# Fitting a Nanobody to the Helices of a CARD Domain-Containing Protein

A phenylalanine sits among acidic side chains on a helical face of the target, a CARD domain-containing protein from the Microgenomates group. The binder built against this face is a nanobody of 121 residues. All structures and binding effects described here are computed predictions, not experimental findings.

Target sequence: MTDKAKAKAIVTLENLRLVESEIFRVASRHGVKSVDELDNLITKGKLSEDKVGEDLFRLDHLISEKDRLEKELKKLSVKKSYAWKSLQDLL

Starting design: QWQLVESGGGLVQAGGSLRLSCTASGFAVSKHGMAWYRQTAGNEREWVAFILIEGSTLYAKSVKGRFTISRDNAKNTVYLQMNSLKPEDTAVYYCATLDYNGGPLEPRFYWGQGTPVTVSS

Folding the sequences together gives this model.
Amino acid sequence: MTDKAKAKAIVTLENLRLVESEIFRVASRHGVKSVDELDNLITKGKLSEDKVGEDLFRLDHLISEKDRLEKELKKLSVKKSYAWKSLQDLL
Amino acid sequence: QWQLVESGGGLVQAGGSLRLSCTASGFAVSKHGMAWYRQTAGNEREWVAFILIEGSTLYAKSVKGRFTISRDNAKNTVYLQMNSLKPEDTAVYYCATLDYNGGPLEPRFYWGQGTPVTVSS
Repeated sequence: MTDKAKAKAIVTLENLRLVESEIFRVASRHGVKSVDELDNLITKGKLSEDKVGEDLFRLDHLISEKDRLEKELKKLSVKKSYAWKSLQDLL
Repeated sequence: QWQLVESGGGLVQAGGSLRLSCTASGFAVSKHGMAWYRQTAGNEREWVAFILIEGSTLYAKSVKGRFTISRDNAKNTVYLQMNSLKPEDTAVYYCATLDYNGGPLEPRFYWGQGTPVTVSS
């Protein structure tokens, strides 16, 4: 992996961590730990779309960004868990 | 550089229909969730309808079953079909989207200028 590719992987991994943290924070406003739990509460009728609509809209965009960042890591042949070892090697 | 232009607002009698349009430039509506909001005098903007990136739709309780959000990717345009209109639907209608260009912690709503809708009894 080139020095340019290593630098891109570091930035991509950090952005992925930030996006995942934000997804958790938004979901936590509704007492859940994930988007799947939030969807389950809506499906079961325990939360209305009116109460969660804007947060669902934000989560949709955050999940799309997460998927984009994960695809970027695949292009660099980097696994999320494997990358922490690689970051130590770069430093 | 991102721009949203709403059109199709006007005066309509209760029970009537209108179709609002929102044409985007600077980005593709197929790549972003799109929203309609509305604002009445003295109130904050309220969410009306969302179309998610993958195409699923969400509606506020007050409009569900009467309004339909859709998009035409070829025209880069989002629509709000409003049927069975009530005087309570009188508002300025805004098209909106989120932009994450500043990073995942700095999303911002982009708004159009708004198109006024008046529903008379």

Numbering runs sequentially along each chain and follows no antibody scheme. The phenylalanine is target F57, surrounded by binder A35, F50, L52 and L98 from the three binding loops, CDR1 to CDR3. Each design is made from the best one so far, called the parent, and is compared with it.

## The loops around target F57 and H61

The first design changes G to Q at position 33, A to M at position 35 and L to W at position 105. In CDR1, the backbone of G33 hydrogen-bonds to target H61 and A35 rests against target F57, while L105 in CDR3 meets target E22. When these mutations enter the parent, predicted binding declines sharply. No reliable pose emerges. Crowding near F57 is plausible, but all three side chains grow and none can be singled out.

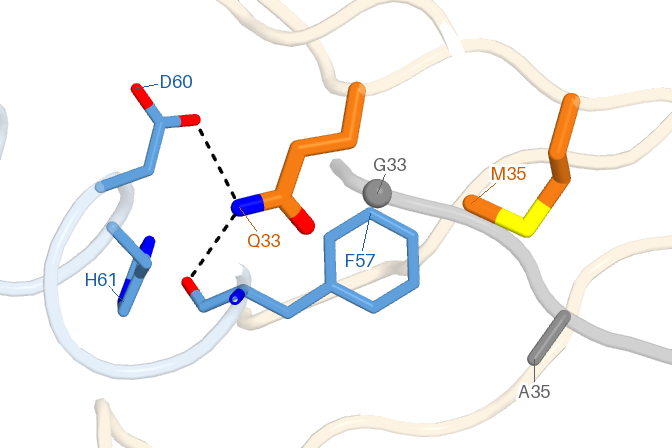
G to Q at position 33 and A to M at position 35 beside target F57, D60 and H61, with old side chains gray, new ones orange and target residues blue. Only one of the repeated predictions is pictured each time, with dashes for its possible hydrogen bonds; the text follows the consensus of the predictions, so the two can differ.

The next design combines G to Y at position 33, Y to R at position 59 and L to K at position 105. Binder G33 and L105 contact target H61 and E22, and Y59 in CDR2 grazes target E49 and D50. Against the parent, this variant loses heavily on predicted affinity. Its placement is uncertain, though a ring may well not fit where glycine lets the backbone approach the target.

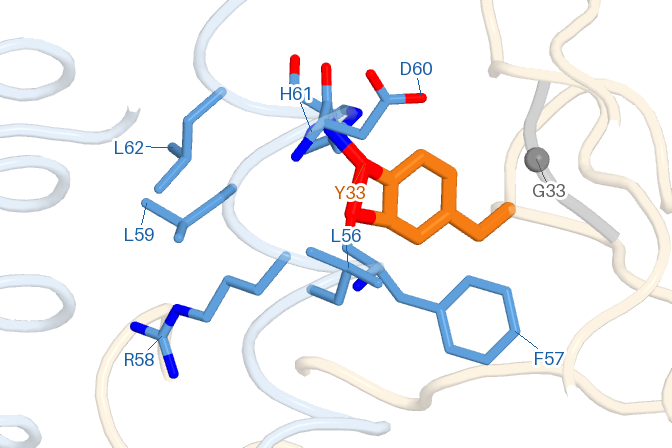
G to Y at position 33, with target F57, D60, H61 and their neighbors.

Binder L52 in CDR2 lies against target F57 and D60. In the modelled complex, L to N at position 52 is an affinity-reducing change. There is no dependable structure to inspect, but polar asparagine probably covers the phenyl ring less well than leucine does.

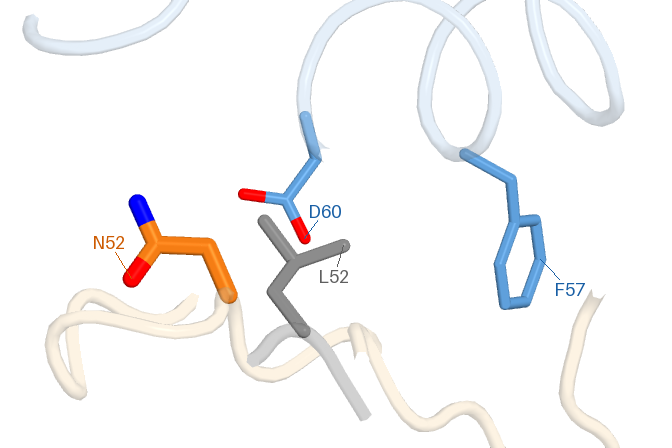
L to N at position 52, with target F57 and D60.

Three adjacent CDR1 mutations follow: H to L at position 32, G to L at position 33 and M to V at position 34. On either side of the G33 hydrogen bond, H32 brushes target H61 and M34 brushes target F57. By the model's reckoning, the variant is a weaker binder than the parent. Its contacts are unresolved, and bulk at position 33 is again a suspect without being isolated.

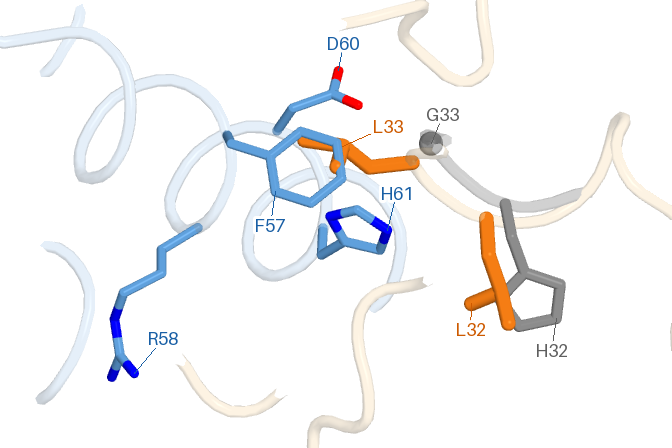
H to L at position 32 and G to L at position 33, laid onto the parent's pose near target F57, R58, D60 and H61.

Binder N101 in CDR3 has no lasting contact with the target. N to S at position 101: essentially no change in predicted binding, and the parent is kept. S101 finds no steady partner either, but the pose shifts. Binder F50 gains target L56 and D60, and binder I53 gains target S64. The hydrogen bonds from binder G33 to H61 and binder Y37 to E54 disappear, as does the contact of binder W47 with target G53. These gains and losses may roughly cancel.

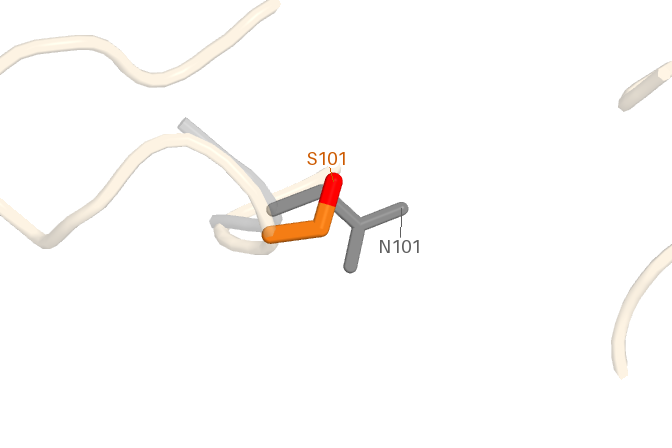
N to S at position 101, with the parent laid onto the new pose and no target residue close enough to draw.

Another design changes H to N at position 32, F to W at position 50 and L to T at position 52. H32 skims target H61, F50 covers target G53, E54 and F57, and L52 adjoins target F57 and D60. With these mutations in the parent, computed binding falls steeply. The model settles on no clear pose. Enlarging one CDR2 side chain while shrinking another may spoil the fit around F57.

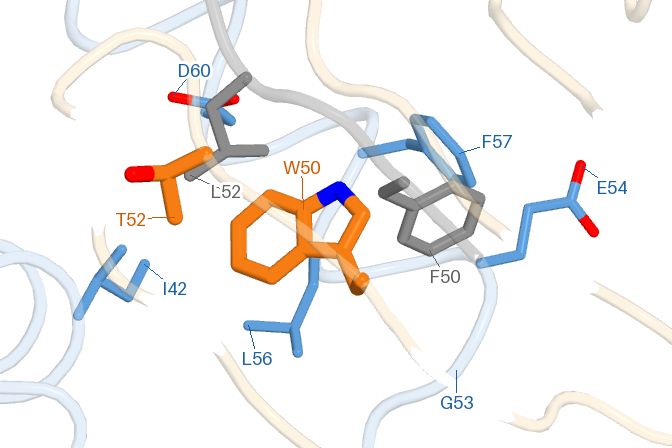
F to W at position 50 and L to T at position 52, with target residues including G53, E54, F57 and D60.

A single mutation, F to R at position 50, replaces the ring that covers target G53, E54 and F57. Against the parent, it loses on predicted affinity, and the complex cannot be modelled with confidence. Arginine might seem suited to the nearby acid, but this position apparently depends more on the shape and nonpolar surface of phenylalanine.

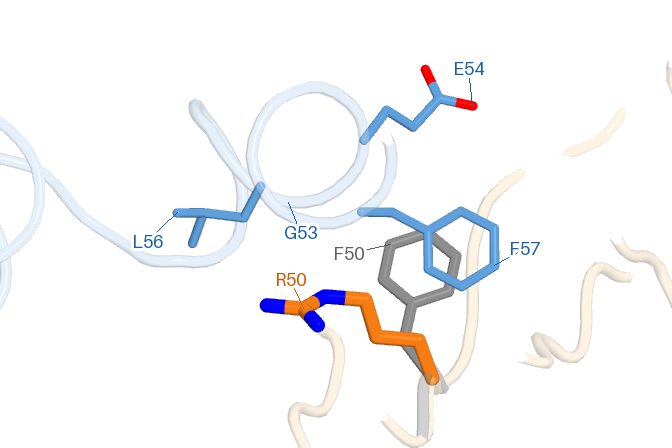
F to R at position 50, laid onto the parent's pose beside target G53, E54, L56 and F57.

## CDR3 and its side of the interface

The mutations L to K at position 105 and P to Y at position 107 replace a leucine lying against target E22 and a proline just reaching target R58. Together they are predicted to be affinity-neutral and are not carried forward. K105 makes no steady contact, despite the opposite charge of E22. Y107 takes over target L62 from binder Y100, binder F109 gains target E54 and R58, and binder W47 gains target D50. The new packing seems only to offset what is lost.

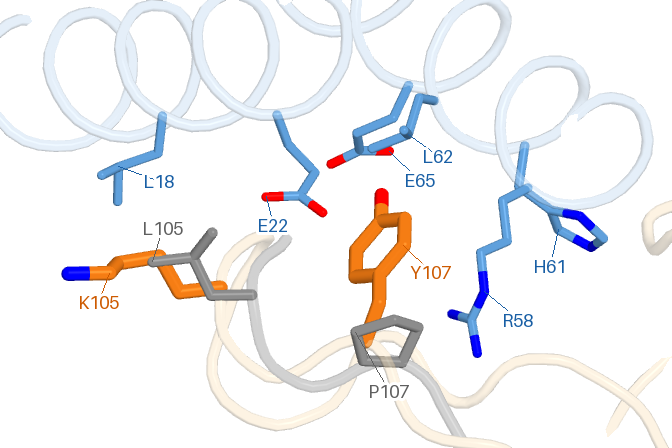
L to K at position 105 and P to Y at position 107, with target residues including E22, R58 and L62.

The following design changes M to Q at position 34, at the fringe of target F57, and P to H at position 104, where proline leans on target L18 and V19. The model rates it about as good a binder as the parent, which stays. Q34 still only brushes F57, and H104 holds no stable contact, suggesting that the L18 and V19 patch contributes little.

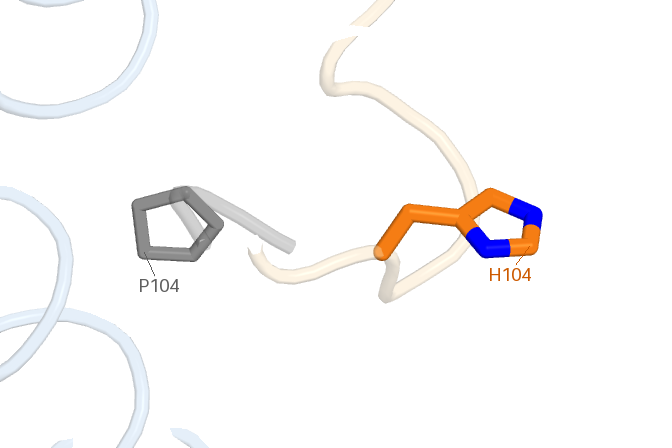
P to H at position 104, with the parent laid onto the new pose and no target residue within drawing range.

Next come I to Y at position 53, L to N at position 98 and Y to F at position 100. I53 in CDR2 holds target D60 through packing and a backbone hydrogen bond, L98 spans target F57, R58 and H61, and Y100 covers target H61 and L62. The prediction for the trio: a worse binder. No trustworthy pose results. Loss of nonpolar cover at position 98 is one possible cause, inseparable here from the other mutations.

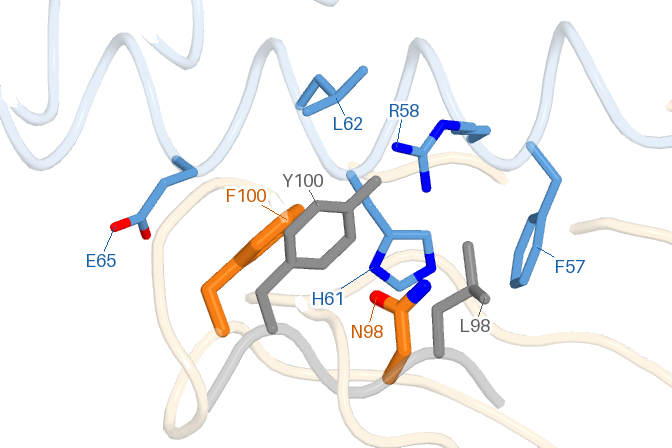
L to N at position 98 and Y to F at position 100, with target F57, R58, H61, L62 and E65.

A further design pairs H to Y at position 32 with Y to M at position 100. The old histidine grazes target H61, and the old tyrosine lies over target H61 and L62. When the pair is introduced, predicted binding improves, and this design becomes the parent. Y32 and M100 keep their predecessors' contacts, so these do not explain the gain. Elsewhere, binder W47 and K61 now press against target D50, and binder P107 against target R58, which may reflect a snugger overall fit.

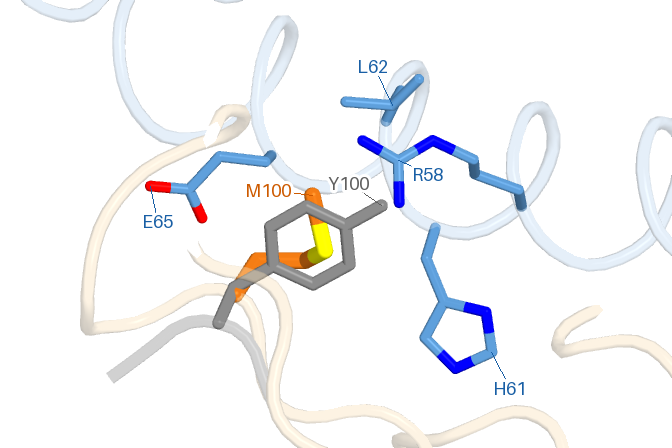
Y to M at position 100, with target R58, H61, L62 and E65.

## The center of the site and its acidic rim

G to S at position 33 adds a small side chain where the binder's backbone bonds to target H61. Against the new parent, the variant loses on computed affinity. S33 keeps that bond, touches target F57 and H61, and hydrogen-bonds to target D60. The backbone of binder Y59 also bonds to target E49, but binder L98 loses target R58. Added contacts need not help: the likely inference is that even serine strains this close approach.

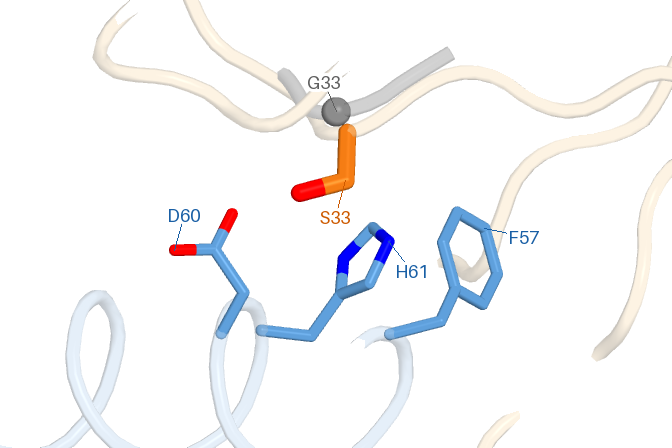
G to S at position 33, with target F57, D60 and H61.

Binder S56 in CDR2 has no regular partner on the target. For the modelled complex, S to R at position 56 is an affinity-enhancing change, and it is carried forward. R56 forms salt bridges with target D39 and E49, although binder K61 loses its backbone hydrogen bond to target D50. The long, positive side chain probably helps by reaching acids that serine cannot.

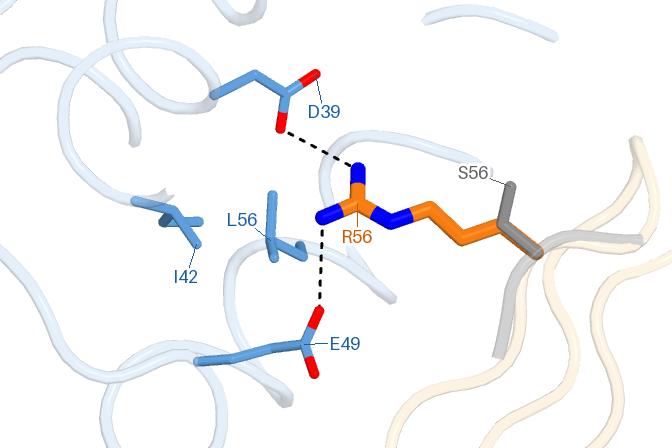
S to R at position 56, with target D39, I42, E49 and L56.

G to V at position 33 and A to Y at position 35 replace the small residues facing target H61 and F57. By the model's estimate, this is a much weaker binder than the parent. It has no well-defined pose, but the result agrees with there being little room between CDR1 and the helix.

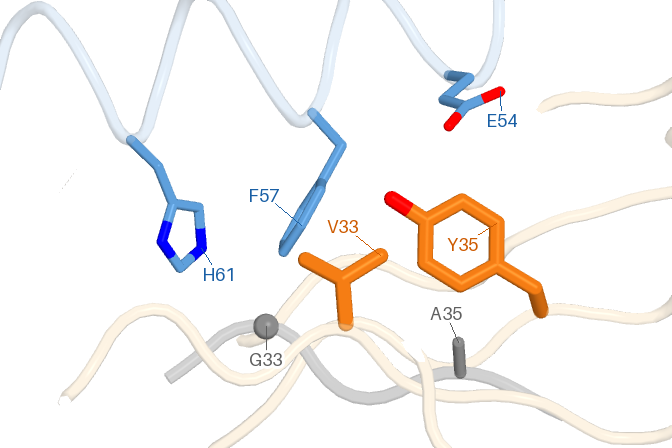
G to V at position 33 and A to Y at position 35, with target E54, F57 and H61.

Another combination is G to Q at position 33, L to Y at position 52 and M to H at position 100. G33 bonds to target H61, L52 meets target F57 and D60, and M100 lies on target H61 and L62. The computed result: a far worse binder. The new contacts cannot be assigned, though positions 33 and 52 have each been sensitive when mutated alone.

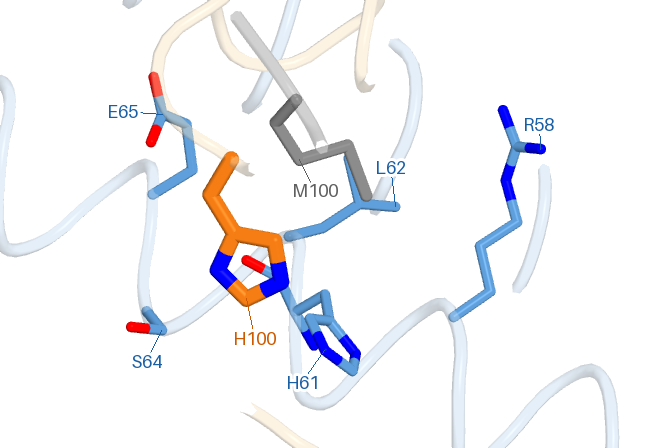
M to H at position 100, laid onto the parent's pose near target R58, H61, L62, S64 and E65.

L to H at position 52 and Y to V at position 59 replace the leucine on target F57 and D60 and a tyrosine that now skims target D50. With both in the parent, predicted binding declines. The pose shifts, and H52 leaves F57 to pack and hydrogen-bond with target D39 and D60, while V59 has no steady contact. Binder F50 gains target L56 and D60, and binder R56 forms a salt bridge with target D36. However, binder G33 and Y37 lose their hydrogen bonds, and W47 leaves target D50. The new polar contacts seem a poor exchange for leucine on F57.

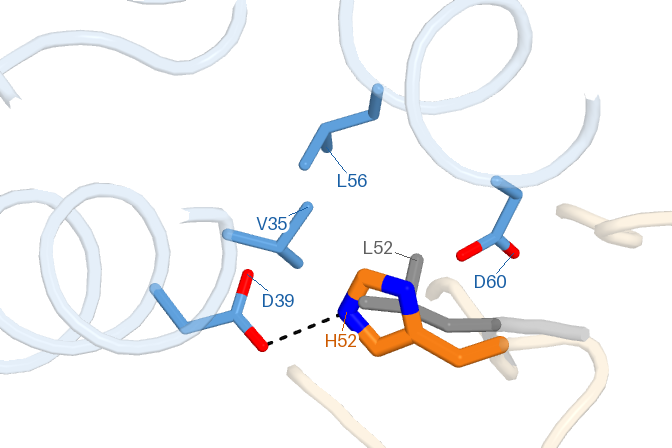
L to H at position 52, with the parent laid onto the new pose beside target V35, D39, L56 and D60.

In CDR3, a design combines M to Y at position 100, N to S at position 101 and F to E at position 109. In the parent, M100 covers target H61 and L62, N101 has no steady partner, and F109 touches target F57. Against that parent, the variant wins on predicted affinity and replaces it. Y100 reaches target E65 as well as H61 and L62, and S101 brushes target E65 and R68. E109 makes no lasting contact, and binder L105 leaves target E22. Tyrosine's broader reach may help, but no mutation can take the credit alone, and S101 by itself is neutral in the starting design.

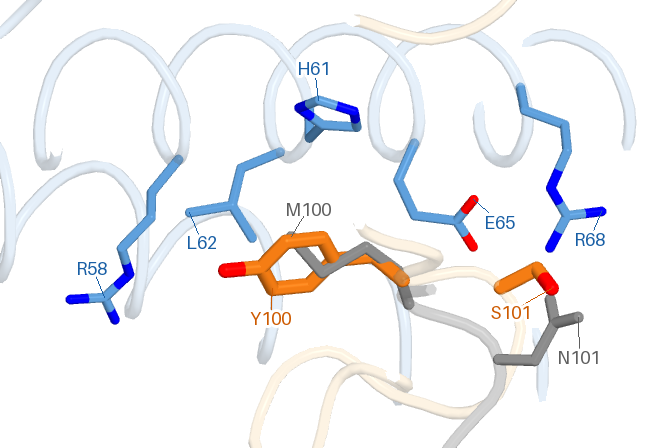
M to Y at position 100 and N to S at position 101, with target R58, H61, L62, E65 and R68.

## The whole interface

This last design is the best overall. It is predicted to bind far better than the start, with moderate confidence in its modelled interface. It differs from the start by Y32, R56, S101 and E109, position 100 having returned to tyrosine.

Final design: QWQLVESGGGLVQAGGSLRLSCTASGFAVSKYGMAWYRQTAGNEREWVAFILIEGRTLYAKSVKGRFTISRDNAKNTVYLQMNSLKPEDTAVYYCATLDYSGGPLEPREYWGQGTPVTVSS

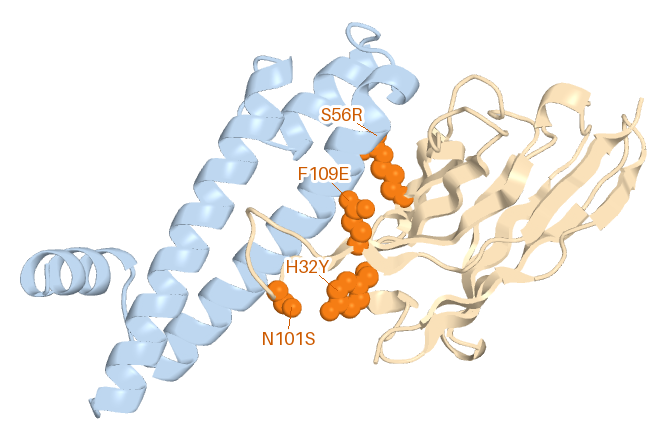
The final complex, with the target pale blue, the binder pale orange and the side chains that differ from the start shown as orange spheres.

The predictions favor a nonpolar enclosure for target F57, built from binder A35, F50, L52 and L98, with glycine at position 33 letting the backbone approach target H61. Tyrosine or methionine at position 100 can cover target H61 and L62. Around this core, they favor positive side chains that reach the acidic rim: binder R56 pairs with target D39 and E49, and framework K64, never varied here, also pairs with E49. Binder Y37 and the backbone of I53 add hydrogen bonds to target E54 and D60, respectively.

Binder positions 101, 104, 105 and 107 appear tolerant of change. The predictions argue against adding a side chain at position 33, placing a polar or charged residue at position 50 or 52, and, on the weaker evidence of combined mutations, adding bulk at position 35 or polarity at position 98.